Client: My target is an HTH LytTR-type domain-containing protein from Eubacteriales, possibly just one domain of it: MNDFEKQLDDGTFLRCHQSFIVNMERVTGAENDSFHIGEHVIPISRSYNRNAHEKYDEYLRLQQEYDEEEED

My starting design is a 79-residue minibinder: SFRIRRGRKLSMEEAADILDFAVRVADRIERGEPVSEREIDEMIEDFEILTEQFEGPDFFDKRRWNKAKRVVRELKAAQ

Predicted starting complex, target first:
Amino acid sequence: MNDFEKQLDDGTFLRCHQSFIVNMERVTGAENDSFHIGEHVIPISRSYNRNAHEKYDEYLRLQQEYDEEEED
Amino acid sequence: SFRIRRGRKLSMEEAADILDFAVRVADRIERGEPVSEREIDEMIEDFEILTEQFEGPDFFDKRRWNKAKRVVRELKAAQ
């Protein structure tokens, strides 16, 4: 119902666990079984692990391509 | 050993388990399935511990968080 929830329905959200959906823009670090968002260590469950890493890696590649295009 | 669960920092896995339990109990209530008084008390107590340490949904599944919050609120109001 809140406008905030509507604003966060974008494709930058990633389910990594039955209970967790992370905003990839907020992720400060990634490990095999977790994403870091600030000081929170968000677990990546086994069933979501491959998809979560594939999506996050693709997100990072797209951000890097955008940054390189802007450099010159 | 049993005195205080409050005041201990939840791991993210513990937090997820609390939310999952709350949602499962809420689903059973909404379906009209029997839920024991003990399960209701445990759901409310555990969810209160969760909300003492996390203000909002943030990285929790918003739909699940809001459902659990609403049902806990309704159950508390019925007491």
């Amino acid at each position: 119902m809140n406008d905030f929830e509507k604003q966060l329905d974008d494709g930058t959200f990633l389910r990594c666990h039955q209970s967790f959906i992370v905003n990839m823009e907020r992720v400060t670090g990634a490990e095999n079984d977790s994403f870091h968002i600030g000081e929170h260590v968000i677990p990546i469950s086994r069933s979501y692990n491959r998809n979560a890493h594939e999506k996050y890696d693709e997100y990072l590649r797209l951000q890097q391509e955008y940054d390189e295009e802007e450099e010159d | 050993s049993f005195r205080i669960r409050r005041g201990r920092k939840l791991s993210m896995e513990e937090a997820a388990d609390i939310l999952d339990f709350a949602v499962r109990v809420a689903d059973r209530i909404e379906r009209g399935e029997p839920v024991s008084e003990r399960e209701i008390d445990e759901m409310i107590e555990d969810f209160e511990i969760l909300t003492e340490q996390f203000e909002g949904p943030d990285f929790f599944d918003k739909r699940r968080w809001n459902k659990a919050k609403r049902v806990v609120r309704e159950l508390k109001a019925a007491q």

How does it sit?

Consultant: The structures here are computed, so every effect on binding is a prediction rather than a measurement. From binder helix 2, Met12, Glu13, Ala16 and Asp20 meet the target around Gln18 to Phe20 and Val41 to Pro43. A binder loop carrying Phe59, Phe60 and Asp61 runs alongside target Ser19 to Ile21, held by backbone hydrogen bonds. In binder helix 4, Arg64 rests against target Gln18.

Client: Would you keep the A16Y variant or drop it?

Consultant: Drop it; predicted binding suffers. Binder Ala16 lies against target Phe20, and its backbone hydrogen-bonds to target Ser19. With tyrosine there is no reliable bound arrangement, perhaps because the ring cannot fit so tight a space.

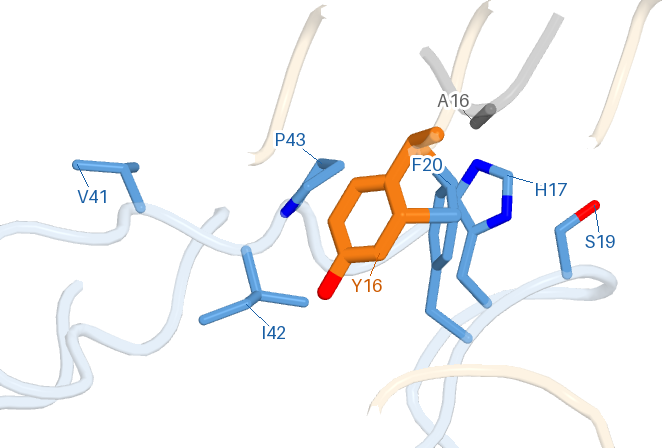
A16Y, with the old side chain gray, the new one orange, and target residues including Ser19 and Phe20 blue. Only one of the repeated predictions is pictured each time, with dashes for its possible hydrogen bonds; some don't hold up in repeat predictions, and the text doesn't count them.

Client: Does binding rise after M12F?

Consultant: No, it is predicted to fall. Binder Met12 nestles among target Phe20, Val41, Ile42 and Pro43, whereas the variant's placement is uncertain. Both side chains are hydrophobic, but flexible methionine probably follows this surface better than a rigid ring.

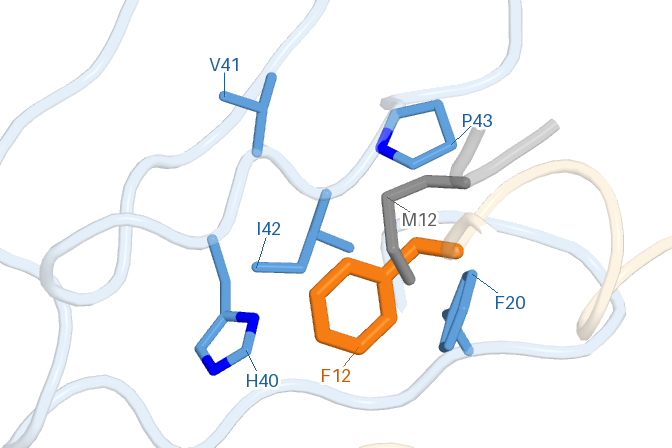
M12F beside target Phe20 and His40 to Pro43.

Client: Which way does affinity move with D20Q?

Consultant: Downward, in the prediction. Binder Asp20 hydrogen-bonds to target Gln18, and glutamine leaves the docking unresolved. It can hydrogen-bond too, but its extra length or missing charge may suit the site less.

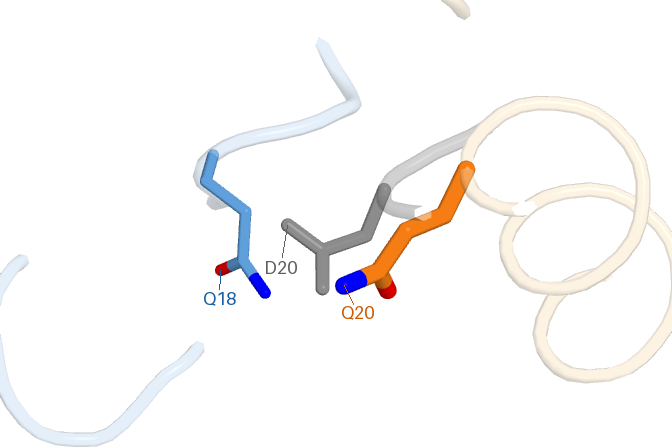
D20Q beside target Gln18.

Client: I only have budget for improvements. Does F60A qualify?

Consultant: It doesn't; modelled binding goes down. Binder Phe60 leans on target Phe20, and alanine yields no dependable complex. A methyl group likely cannot replace the contact between two aromatic rings.

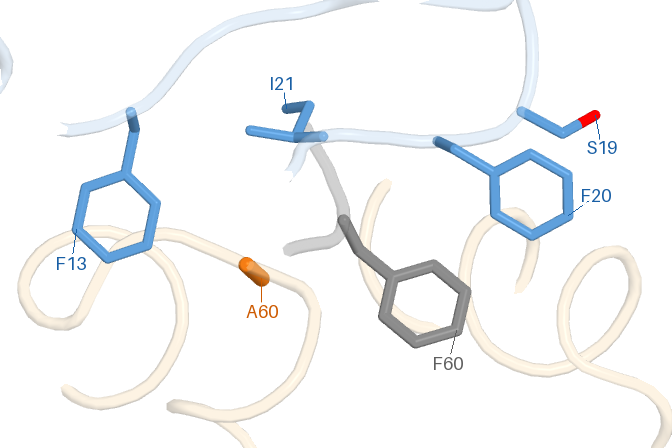
F60A near target Phe13, Phe20 and Ile21.

Client: Does D20Y gain or lose affinity relative to the running best?

Consultant: It loses predicted affinity. No trustworthy contact replaces the hydrogen bond to target Gln18. Like glutamine, tyrosine is longer than aspartate, which suggests this position prefers a compact side chain.

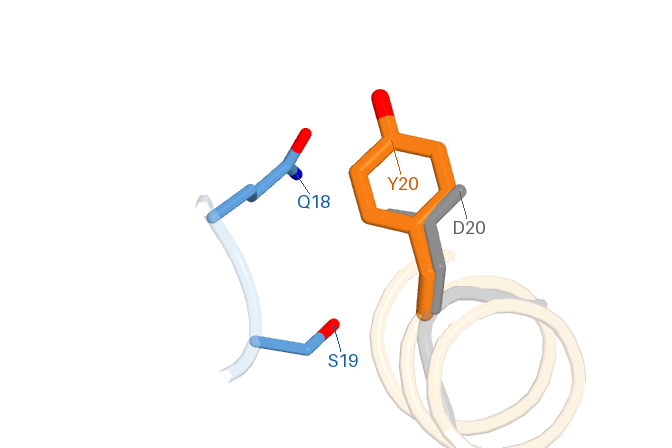
D20Y laid onto the earlier design's pose, beside target Gln18 and Ser19.

Client: Should I keep D61W?

Consultant: Drop it; computed binding suffers. Binder Asp61 forms a salt bridge with target Arg15, shares a backbone hydrogen bond with target Ser19 and touches target Ile21. Tryptophan removes the charge and adds bulk, and either could explain why this variant finds no clear placement.

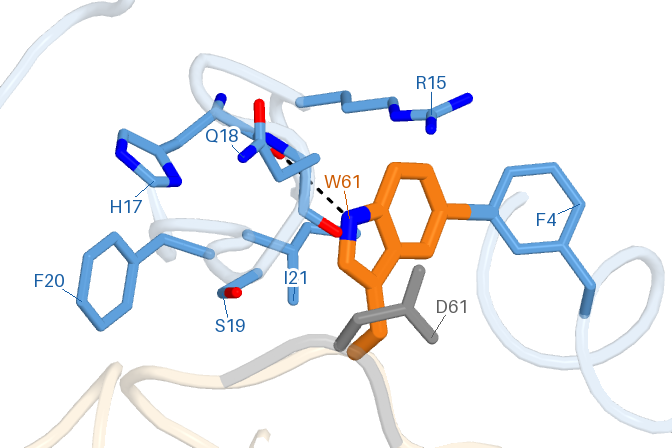
D61W among target residues including Arg15, Ser19 and Ile21.

Client: Tell me whether binding rises after L19H.

Consultant: No, it is expected to fall. Binder Leu19, in helix 2, only grazes target Ser19, yet histidine makes the docking uncertain. So slight a contact does not explain the loss.

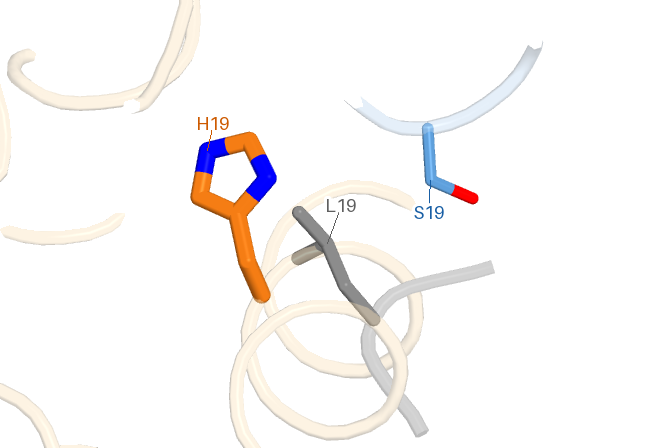
L19H beside target Ser19.

Client: Where does affinity go with T51A?

Consultant: Downward, as modelled. Binder Thr51 sits in helix 3 without lasting contact with the target, and the alanine variant has no reliable fit. The contacts offer no explanation, though an effect on the binder's own structure is possible.

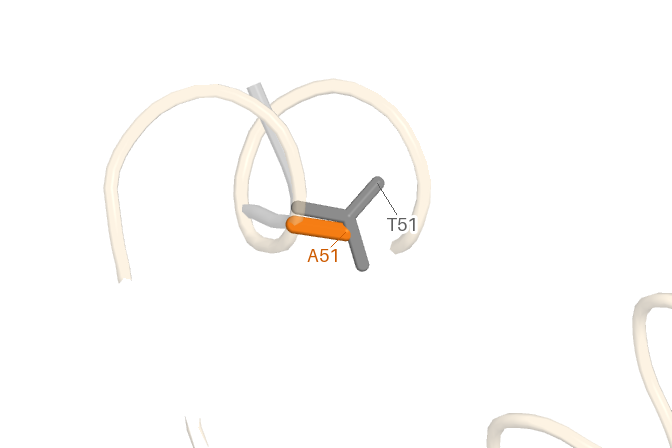
T51A laid onto the earlier design's pose, with no target residue close enough to draw.

Client: Does F59S earn a place in my budget?

Consultant: It doesn't; predicted binding goes down. Binder Phe59 fits against target Phe20, Ile37, His40 and Ile42 while pairing its backbone with that of target Ile21. Serine leaves the complex ill-defined, presumably because a small polar group cannot cover this largely hydrophobic patch.

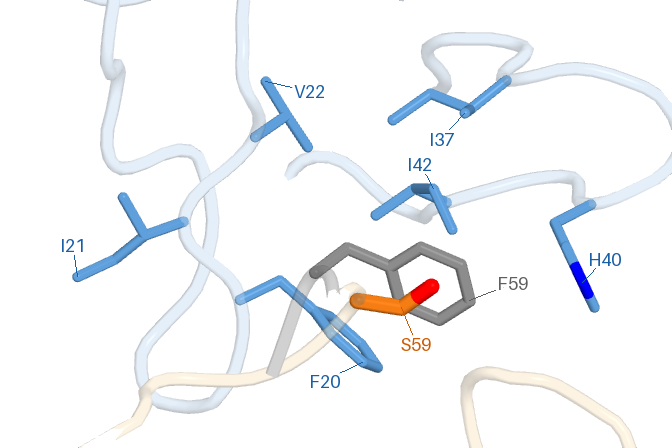
F59S laid onto the earlier design's pose, near target Phe20, Ile37, His40 and Ile42.

Client: Is D61S a gain or a loss?

Consultant: A predicted loss. Serine cannot keep the salt bridge to target Arg15, and no convincing arrangement emerges. Since a small replacement loses as well as a large one, the missing charge looks the likelier cause.

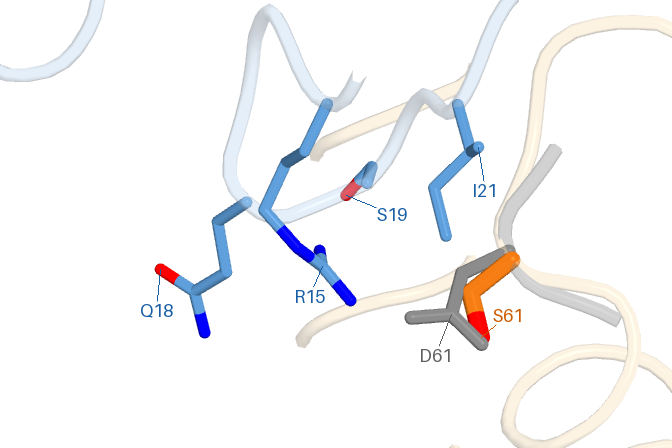
D61S laid onto the earlier design's pose, near target Arg15, Ser19 and Ile21.

Client: Keep or drop L19S?

Consultant: Drop it; modelled binding suffers. Leucine's faint touch on target Ser19 gives way to an unsettled complex. Serine is smaller and less favorable in helices, so it may support binder helix 2 less well.

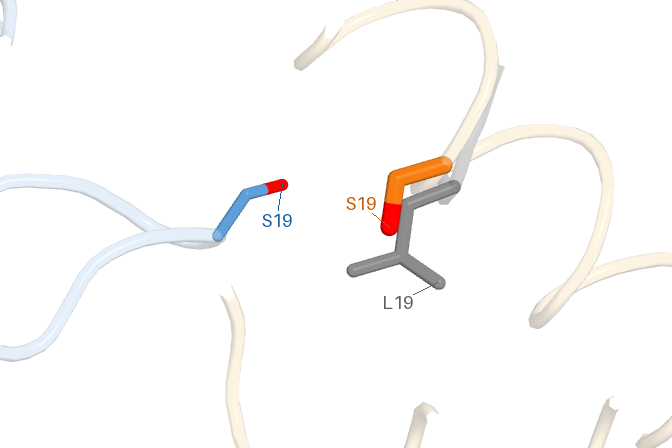
L19S laid onto the earlier design's pose, beside target Ser19.

Client: Does D61L raise binding?

Consultant: No, computed binding falls. Leucine is roughly aspartate's shape but offers target Arg15 no charge, and the docking is again doubtful. That strengthens the case for the salt bridge.

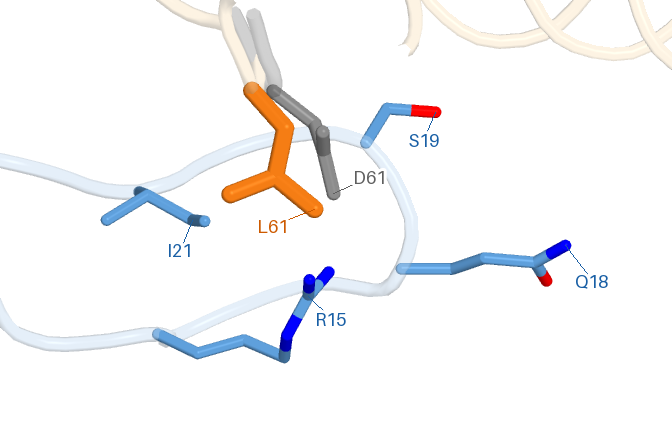
D61L laid onto the earlier design's pose, near target Arg15 and Ile21.

Client: Which direction does R64Y take affinity?

Consultant: Downward, by prediction, so the starting design remains the running best. Binder Arg64 lies against target Gln18, while tyrosine gives no dependable fit. A flexible, polar side chain may suit that target loop better than a stiff ring.

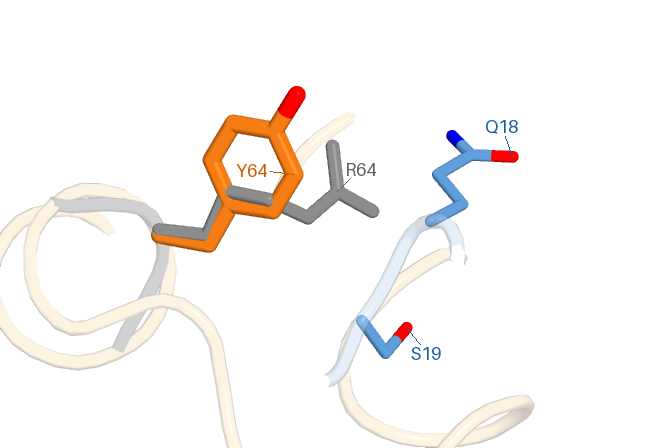
R64Y laid onto the earlier design's pose, beside target Gln18 and Ser19.

Client: Does A16G qualify for my budget?

Consultant: It qualifies; predicted binding goes up sharply, and the mutation is carried forward. Binder Gly16 gives up alanine's contact with target Phe20 but keeps the backbone hydrogen bond to target Ser19. Elsewhere, the backbones of binder Phe60 and Lys62 gain hydrogen bonds to target Gln7, and that lysine also settles against target Phe4. Removing the methyl group may let the binder seat itself differently and reach this target helix, consistent with bulky tyrosine faring poorly here.

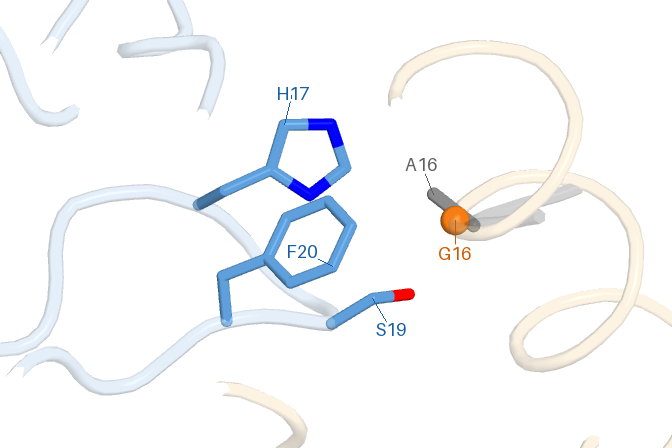
A16G near target His17, Ser19 and Phe20.

Client: Against that new running best, does L19F gain or lose?

Consultant: It loses a great deal of predicted affinity. Binder Leu19 now rests on target Ser19, and phenylalanine leaves no credible docking. With histidine and serine also losing, leucine's particular size and aliphatic shape seem to matter.

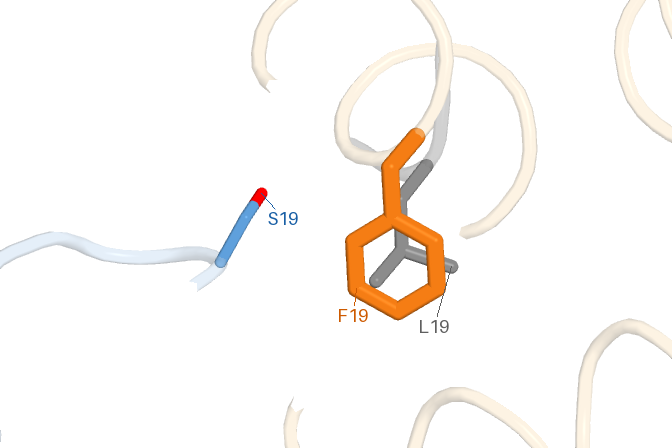
L19F laid onto the earlier design's pose, beside target Ser19.

Client: Would you keep P57M?

Consultant: Keep it; computed binding improves, and it joins A16G in the running best. Pro57, in the binder loop, makes no persistent target contact, while methionine just brushes target His40. That hardly explains the gain. Releasing proline's backbone constraint might help the loop settle.

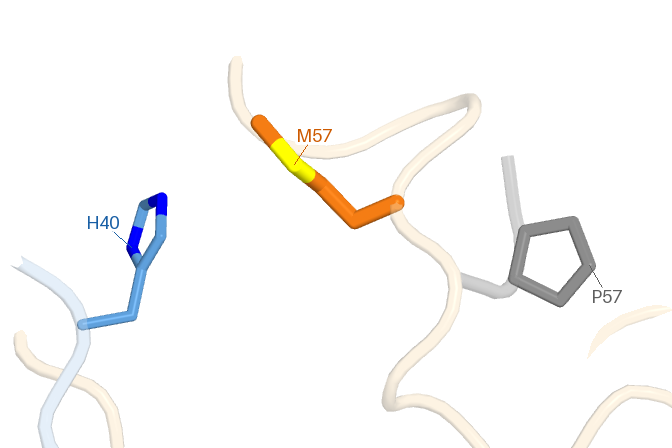
P57M beside target His40, with the old binder laid onto the new pose.

Client: Does binding rise in the D20T trial?

Consultant: No, it is predicted to stay about flat, so the running best keeps aspartate. Binder Asp20 now simply rests against target Gln18. Threonine instead hydrogen-bonds to target Ser19 through both backbone and side chain, apparently an even trade between short polar residues.

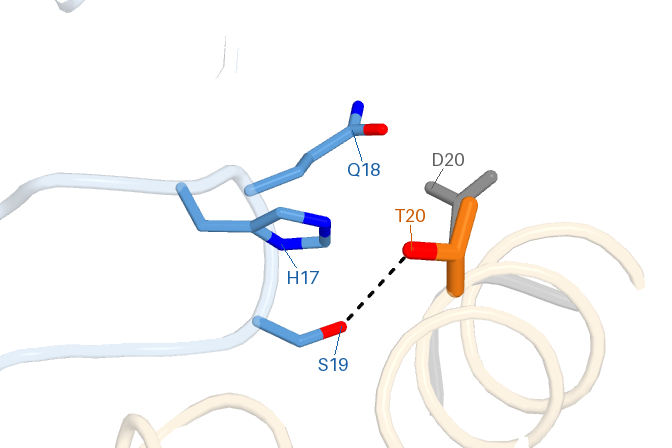
D20T near target His17, Gln18 and Ser19.

Client: Which design ranks best overall?

Consultant: The one carrying A16G and P57M, with a confidently modelled interface and far better predicted binding than the start: SFRIRRGRKLSMEEAGDILDFAVRVADRIERGEPVSEREIDEMIEDFEILTEQFEGMDFFDKRRWNKAKRVVRELKAAQ

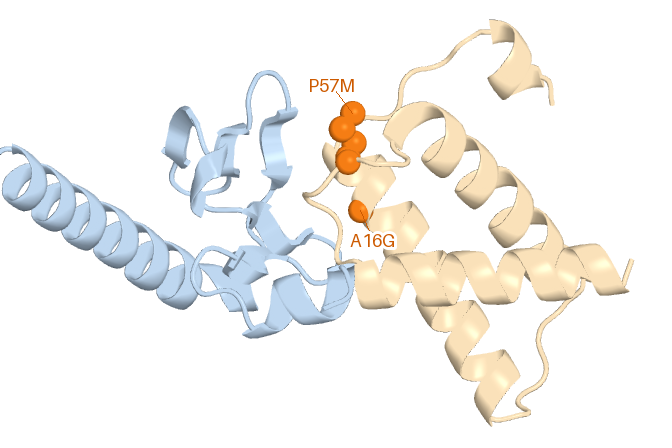
The whole final complex, with the target pale blue, the binder pale orange, and the A16G and P57M sites as orange spheres.

Client: What does this target want from a binder?

Consultant: The predictions favor hydrophobic cover around target Phe20, supplied by a flexible Met12 and aromatic Phe59 and Phe60 on the binder. They also favor a binder loop that pairs its backbone with target Ser19 and Ile21 while presenting a negative Asp61 to target Arg15. Methionine is preferred to proline at position 57 of that loop.

Along binder helix 2, they favor glycine at 16, leucine at 19 and a short polar residue at 20. In binder helix 4, Arg64 hydrogen-bonds to the backbone of target Gln18, while Lys62 and Arg63 meet the target helix around Phe4, though no mutation tests those two.

On the binder, the predictions argue against aromatic rings at 12, 16, 19, 20 and 64, small replacements for Phe59 or Phe60, loss of the charge at 61, and alanine in place of Thr51.